The target is a bacterial dihydroneopterin aldolase.

Target sequence: MIEFDINGIKLYGFHGLYERERELGQFFKIDISYIMKKGKPYPDYTEVIKTATDVFLEHKYHYLEDVADALCDKILSLFHVESVKIRVTKLHPPLNIDVENVSCTVEKRK

Starting nanobody, numbered sequentially along the chain: QVQLQESGGGLVQAGGSLRLSCAASGHTFSLKSVGWFRQAPGKEREFVGAILLISGLTSYADSVKDRFTISRDNAKNTVYLEMNNLKPEDTAVYYCAAVEFYSLSPRALAAADYWGQGTQVTVSS

Structure prediction before any mutation:
């Protein structure tokens, strides 16, 4: 079983439940893990990154869960992997709460 | 450690075309997105468009949509701005800006650490 990890894709985006998040934007991080399918060519990880950045930047979502879910679905549809796990993090959430960040992880299998 | 240099500006008649280049040198592997901005005399700097270097995905300001095209040649570390059907209101100094994160956002690119010196575009009526 081979796991491939892509960590620390940094993006500026407009996802969030609050109007100020969708209007002003904030920094996000995407971490991707996938399990390679035996007997199939390994995915080109630069194409995985390209797919993730395009999906992330082409849409606006209210919930981190929906961003991560859409990323999982797209990666599963385009690449020969057994499973994919996506963690989407708001690096500096605009909250009046003492937390470092917030994140959502979604994992999907074929 | 990254230097940006615009070129290709000049004088052109209304309805004409011009292609600008933004050449990057130095530590260019860190760059993820490039934006084009312009500033006319007495006006604030205005977003023109942006490109993701990895995919070529672009976004444009409404005022230039369908007339301007941004492209890149990653082998040459160069981003292009193709300007068609130019109008006198396109007269400005054009700047490229680069960031080390993925974004097509005017706000994020306006806060870039790396800027070129600008190239003058003048559109005569």

Every structure and binding change described here is a computational prediction, not an experimental observation.

## Positions 54, 101 and 105

What happens when the binder takes I54A, F101R and S105A together? The combination is predicted to be severely damaging. Originally, Ile54 in CDR2 rests against the target's Ile49 and Lys50, while in CDR3 Phe101 meets target Lys10, Tyr12 and Phe27, and Ser105 meets target Phe14. The candidate cannot be placed reliably, and no single substitution can be blamed.

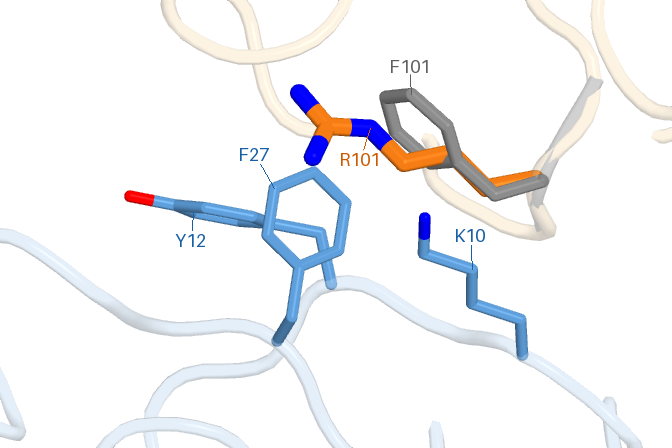
F101R overlaid on the earlier pose near target Lys10, Tyr12 and Phe27, with the old side chain gray, the new one orange and the target's residues blue. Each close-up shows one of several predicted models, with close polar atoms joined by dashes; the description keeps to bonds found in a majority of the models.

## Position 32

How does K32R in CDR1 fare? It is predicted to be tolerated. Neither lysine nor arginine keeps steady contact with the target, which probably explains the indifference. The starting design remains the current lead.

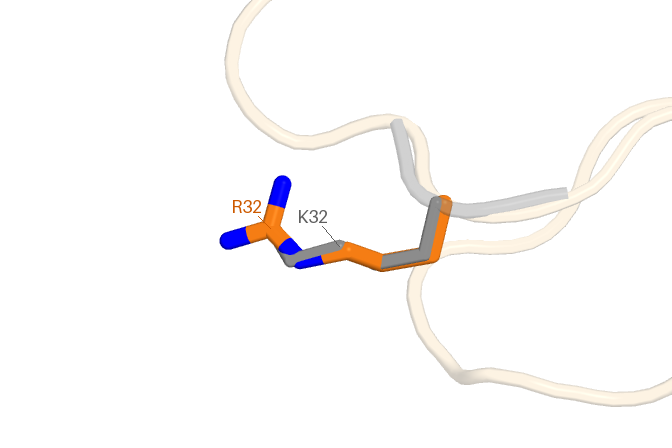
K32R, with no target residue close enough to be drawn.

## Positions 52, 103 and 108

What of L52Y, S103E and A108H? Together they are predicted to be highly damaging. In the current lead, Leu52 lies against the target's Leu57, Ser103 grazes target Tyr12 and Leu57, and Ala108 touches that same tyrosine. All three side chains grow, so crowding is plausible, but no dependable pose emerges to confirm it.

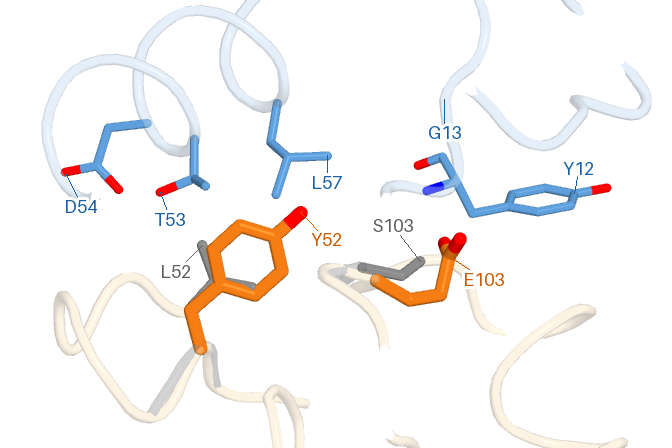
L52Y and S103E overlaid on the earlier pose near target Tyr12, Thr53, Asp54 and Leu57.

## Glutamate at 101

Where does F101E lead? To a candidate in which the change is predicted to be severely damaging. Glutamate might in principle pair with the target's Lys10, but no reliable binding mode is found. The phenyl ring's fit against target Tyr12 and Phe27 is probably worth more than a charge.

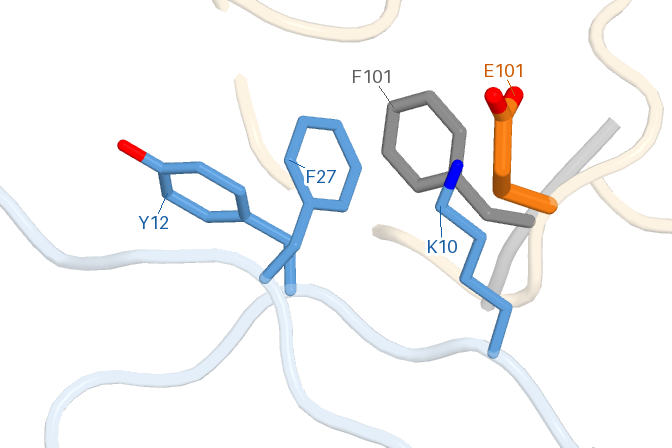
F101E beside target Lys10, Tyr12 and Phe27.

## Position 108

What does A108M do? This substitution is predicted to be tolerated, and is not kept. Methionine retains alanine's contact with target Tyr12 and reaches Phe27, while the binder's Arg107 gains a hydrogen bond to Tyr12. However, the binder's Arg72 now sits near the target's Lys50, and repulsion may offset those gains.

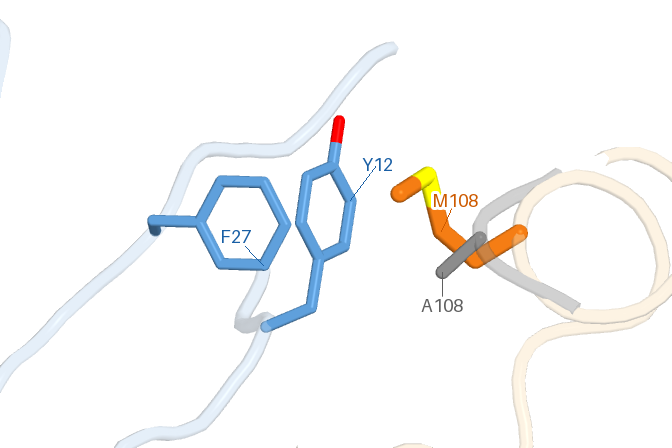
A108M beside target Tyr12 and Phe27.

## Position 103

How does S103T compare? It is predicted to be advantageous, giving a new current lead. Where serine only brushed the target, threonine nestles against Tyr12 and hydrogen-bonds to its backbone. The binder's Ser105 also gains contact with that tyrosine. Threonine's extra methyl group may both add surface and hold the hydroxyl in a useful orientation.

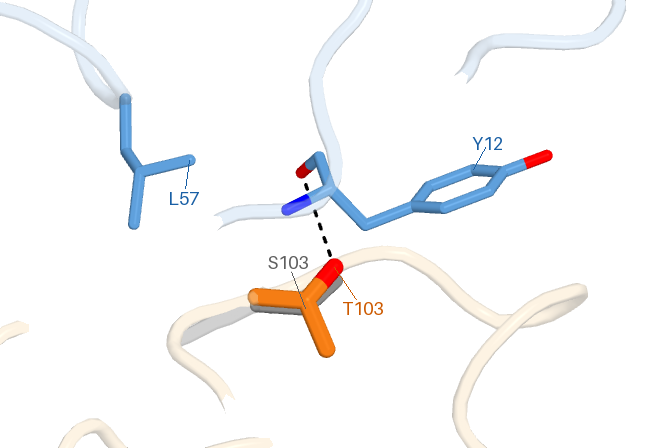
S103T beside target Tyr12 and Leu57.

## Isoleucine at 102

What follows from Y102I? The predicted effect is severely damaging. The binder's Tyr102 lies against target Ile9, Leu11 and Thr53, and its backbone hydrogen-bonds to the backbone of the target strand at Lys10 and Tyr12. With isoleucine the pose becomes uncertain, suggesting that backbone pairing needs a well-fitting side chain to support it.

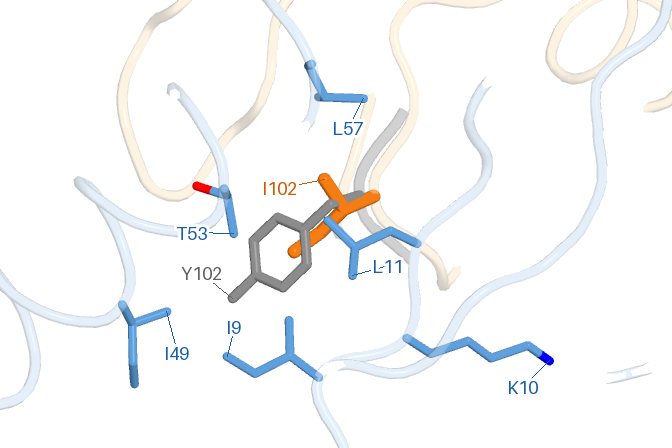
Y102I among target Ile9, Lys10, Leu11, Thr53 and their neighbors.

## Positions 57, 102 and 103

And L57F, Y102L and T103N in one candidate? This set is predicted to be highly damaging, and yields no trustworthy pose. It alters the binder's Leu57, which lay against target Asp54 and Glu58, along with both residues that hydrogen-bond to the target strand. Losing Tyr102 is a reasonable suspect, though it is not isolated here.

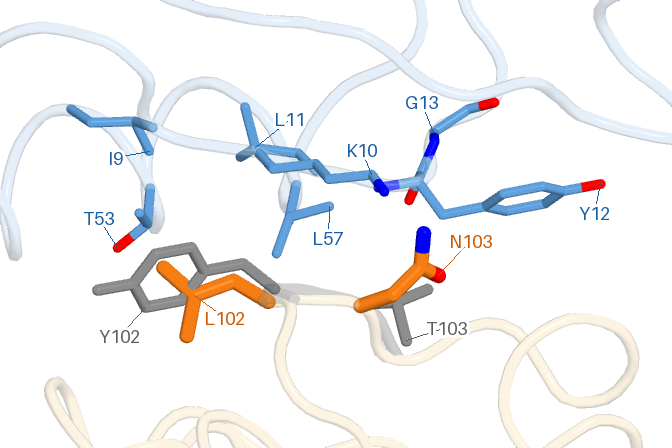
Y102L and T103N overlaid on the earlier pose near target Ile9, Leu11, Tyr12 and Thr53.

## Position 54

What comes of I54Y? Tyrosine here is predicted to be severely damaging. Isoleucine fits against Ile49 and Lys50 on a target helix, whereas the candidate has no convincing placement. A long aromatic ring may not suit a spot filled by a compact, branched side chain.

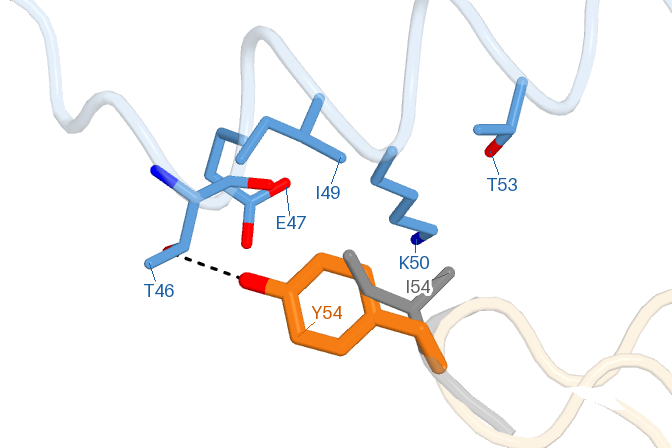
I54Y beside target Thr46, Ile49, Lys50 and Thr53.

## Arginine at 105

How does the binder respond to S105R? The substitution is predicted to be highly damaging. Serine sits against the target's Tyr12 and Phe14, and with arginine the complex cannot be modelled with confidence. A long, charged side chain is probably hard to accommodate beside those rings.

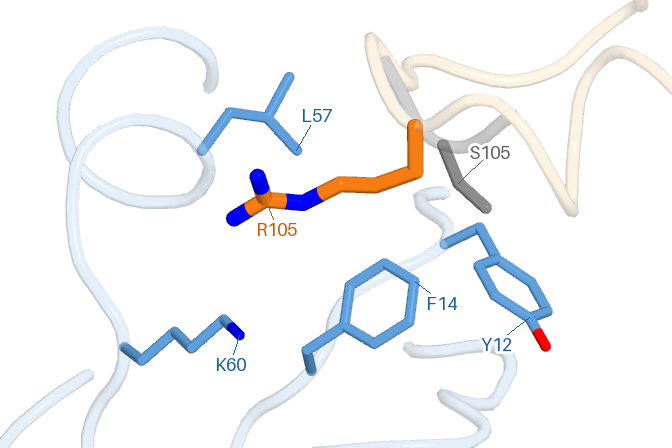
S105R near target Tyr12, Phe14, Leu57 and Lys60.

## Alanine at 105

What about S105A? It is predicted to be advantageous, and this candidate becomes the current lead. Alanine touches the same target residues, Tyr12 and Phe14, so the contacts alone do not explain the gain. A small nonpolar group may suit aromatic neighbors better than a hydroxyl does. The substitution also appeared in the first candidate, which shows how a combination can hide a useful change.

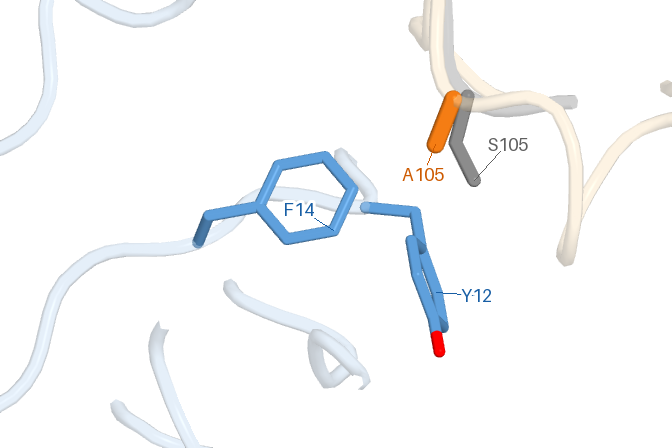
S105A beside target Tyr12 and Phe14.

## Positions 57, 101 and 107

What do L57K, F101W and R107P do together? They are predicted to be plainly damaging. The binder's Lys57 only skims target Asp54 and Glu58, despite their opposite charge. Trp101 keeps target Lys10 and Phe27 but loses Tyr12, and Pro107 gives up arginine's contact with target Leu24. The binder's Thr103 also loses its hold on Tyr12, hydrogen bond included. The cost cannot be divided among the substitutions.

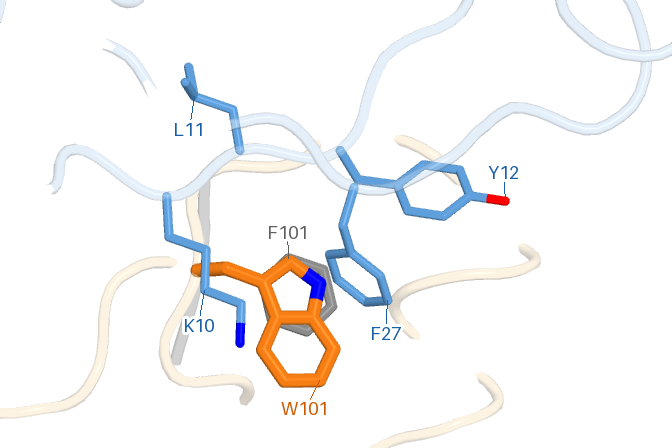
F101W beside target Lys10, Leu11, Tyr12 and Phe27.

## Positions 32, 57 and 104

How do K32R, L57S and L104Y fare as a set? They are predicted to be advantageous, and all three pass into the current lead. The binder's Ser57 hydrogen-bonds to target Asp54, replacing leucine's greasy contact with an acidic patch. Tyr104 reaches the target's Leu57, where the old leucine had no steady partner. Arg32 still makes no lasting contact and was neutral alone, so the other two are the likelier contributors, though neither is tested separately.

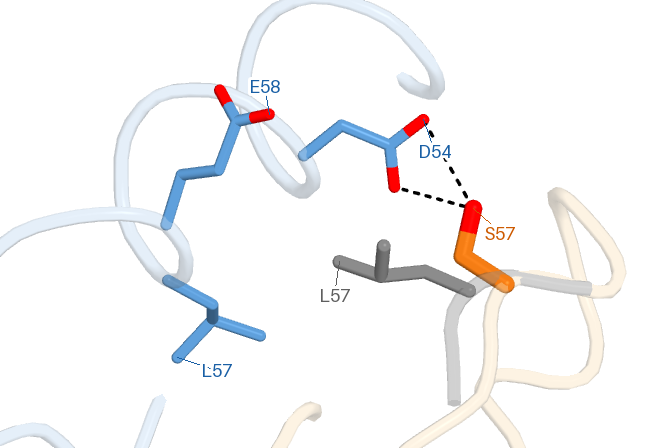
L57S beside target Asp54, Leu57 and Glu58.

## Positions 52, 57 and 101

What is the effect of L52S, S57R and F101G? The trio is predicted to be severely damaging, leaving no credible pose. It removes the leucine that met target Leu57, the serine that bonded to target Asp54, and the ring that met target Lys10, Tyr12 and Phe27. Any of these losses could contribute.

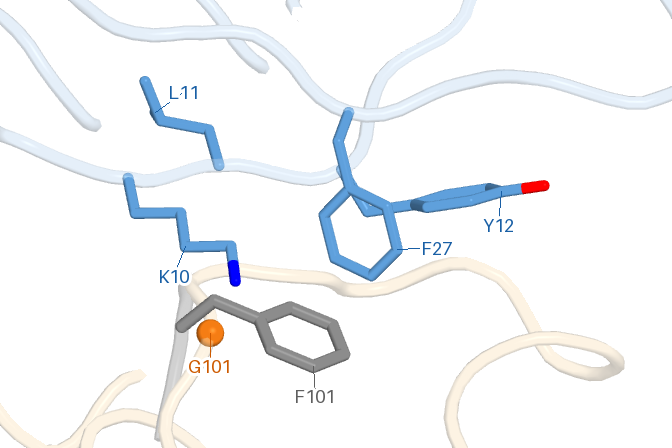
F101G overlaid on the earlier pose near target Lys10, Leu11, Tyr12 and Phe27.

## Tryptophan at 102

Where does Y102W leave the design? This change is predicted to be highly damaging. Tryptophan preserves the backbone bonds to target Lys10 and Tyr12 and still touches Leu11 and Thr53, but it trades target Ile9 for Ile49. That shift hardly explains so large a loss, though together with the isoleucine result it suggests a site that favors tyrosine's particular shape.

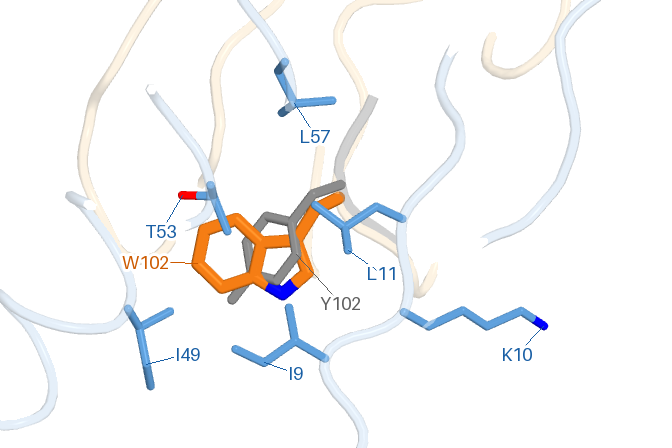
Y102W among target Ile9, Lys10, Leu11, Ile49 and Thr53.

## Tryptophan at 101

What does F101W do alone? It is predicted to be severely damaging. As before, tryptophan keeps the target's Lys10 and Phe27 and loses Tyr12. Being aromatic is apparently not enough, and the larger ring system may be unable to sit where phenylalanine does.

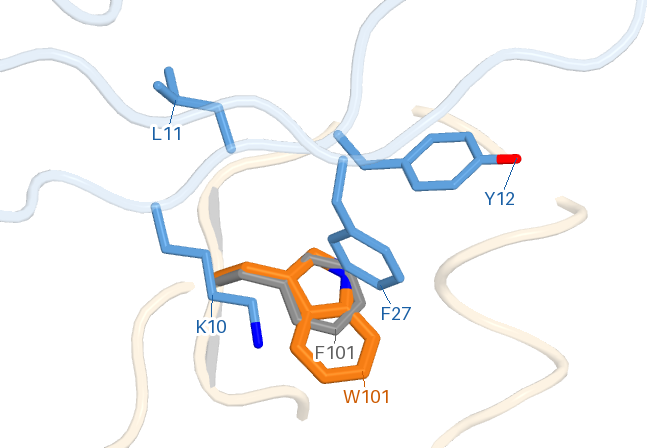
F101W near target Lys10, Leu11, Tyr12 and Phe27.

## Positions 55, 101 and 103

What happens with S55V, F101L and T103V? Jointly they are predicted to be highly damaging, and the binder's position is unresolved. The valines remove the hydroxyls of Ser55 and Thr103, residues that hydrogen-bonded to target Asp54 and the Tyr12 backbone, respectively. Leucine replaces the ring at 101. Added hydrophobicity apparently does not compensate, though the individual effects are unknown.

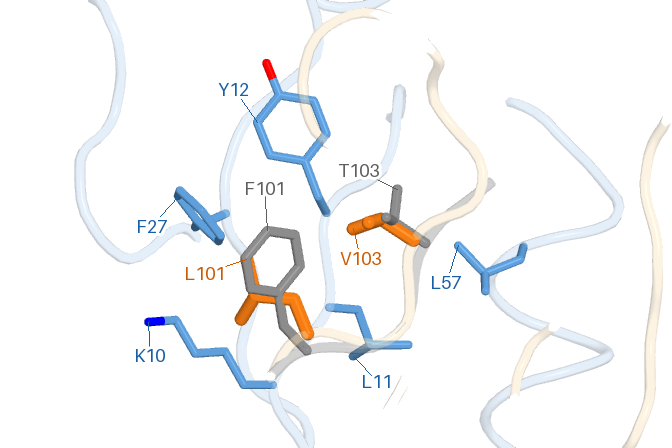
F101L and T103V overlaid on the earlier pose near target Lys10, Tyr12, Phe27 and Leu57.

## Position 55

How does S55W turn out? It is predicted to be severely damaging. Serine touched the target's Lys50 and hydrogen-bonded to Asp54, whereas tryptophan spreads over Ile49, Lys50 and Thr53 without that bond. The binder's Ile54 loses target Ile49 and Lys50, and its Ser57 loses the bond to Asp54. The bulky ring seems to gain its contacts by displacing its neighbors.

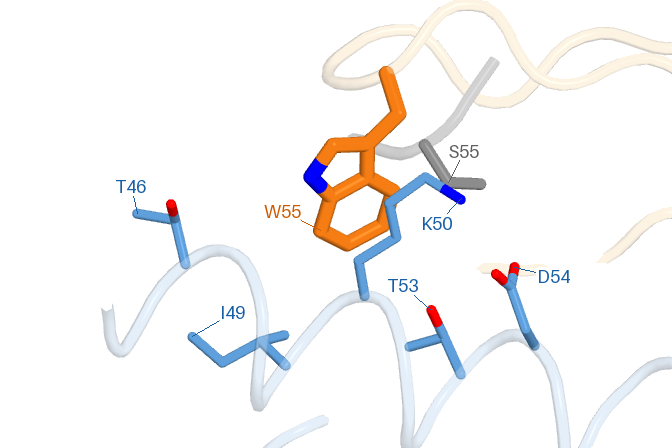
S55W near target Ile49, Lys50, Thr53 and Asp54.

## What the target asks of a binder

The best design carries K32R, L57S, S103T, L104Y and S105A. It is predicted to bind far better than the starting nanobody, with a confidently modelled interface.

Final sequence: QVQLQESGGGLVQAGGSLRLSCAASGHTFSLRSVGWFRQAPGKEREFVGAILLISGSTSYADSVKDRFTISRDNAKNTVYLEMNNLKPEDTAVYYCAAVEFYTYAPRALAAADYWGQGTQVTVSS

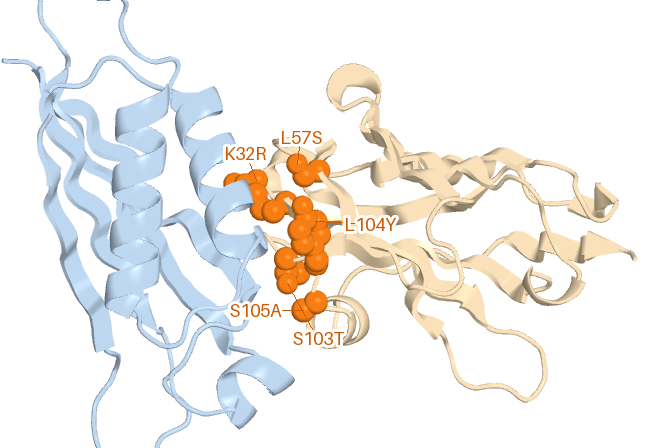
The final complex, with the target pale blue, the binder pale orange and side chains that differ from the start as orange spheres.

Along the target strand from Ile9 to Tyr12, the predictions favor a closely fitted CDR3. That means phenylalanine at binder position 101, tyrosine at 102 with its backbone paired to the strand, and threonine at 103 bonding to the Tyr12 backbone. Small, nonpolar alanine suits 105, beside target Tyr12 and Phe14, while 108 accepts alanine or methionine.

Along the target helix, they favor isoleucine at binder position 54 against Thr46, Ile49 and Lys50, and small hydroxyl side chains at 55 and 57 for target Asp54. The binder's Leu52 and Tyr104 cover the target's Leu57. The evidence for 52, 57 and 104 comes only from combined substitutions.

The predictions argue against charge at 101 or 105, extra bulk at 54 or 55, and replacing Phe101 or Tyr102, even with tryptophan.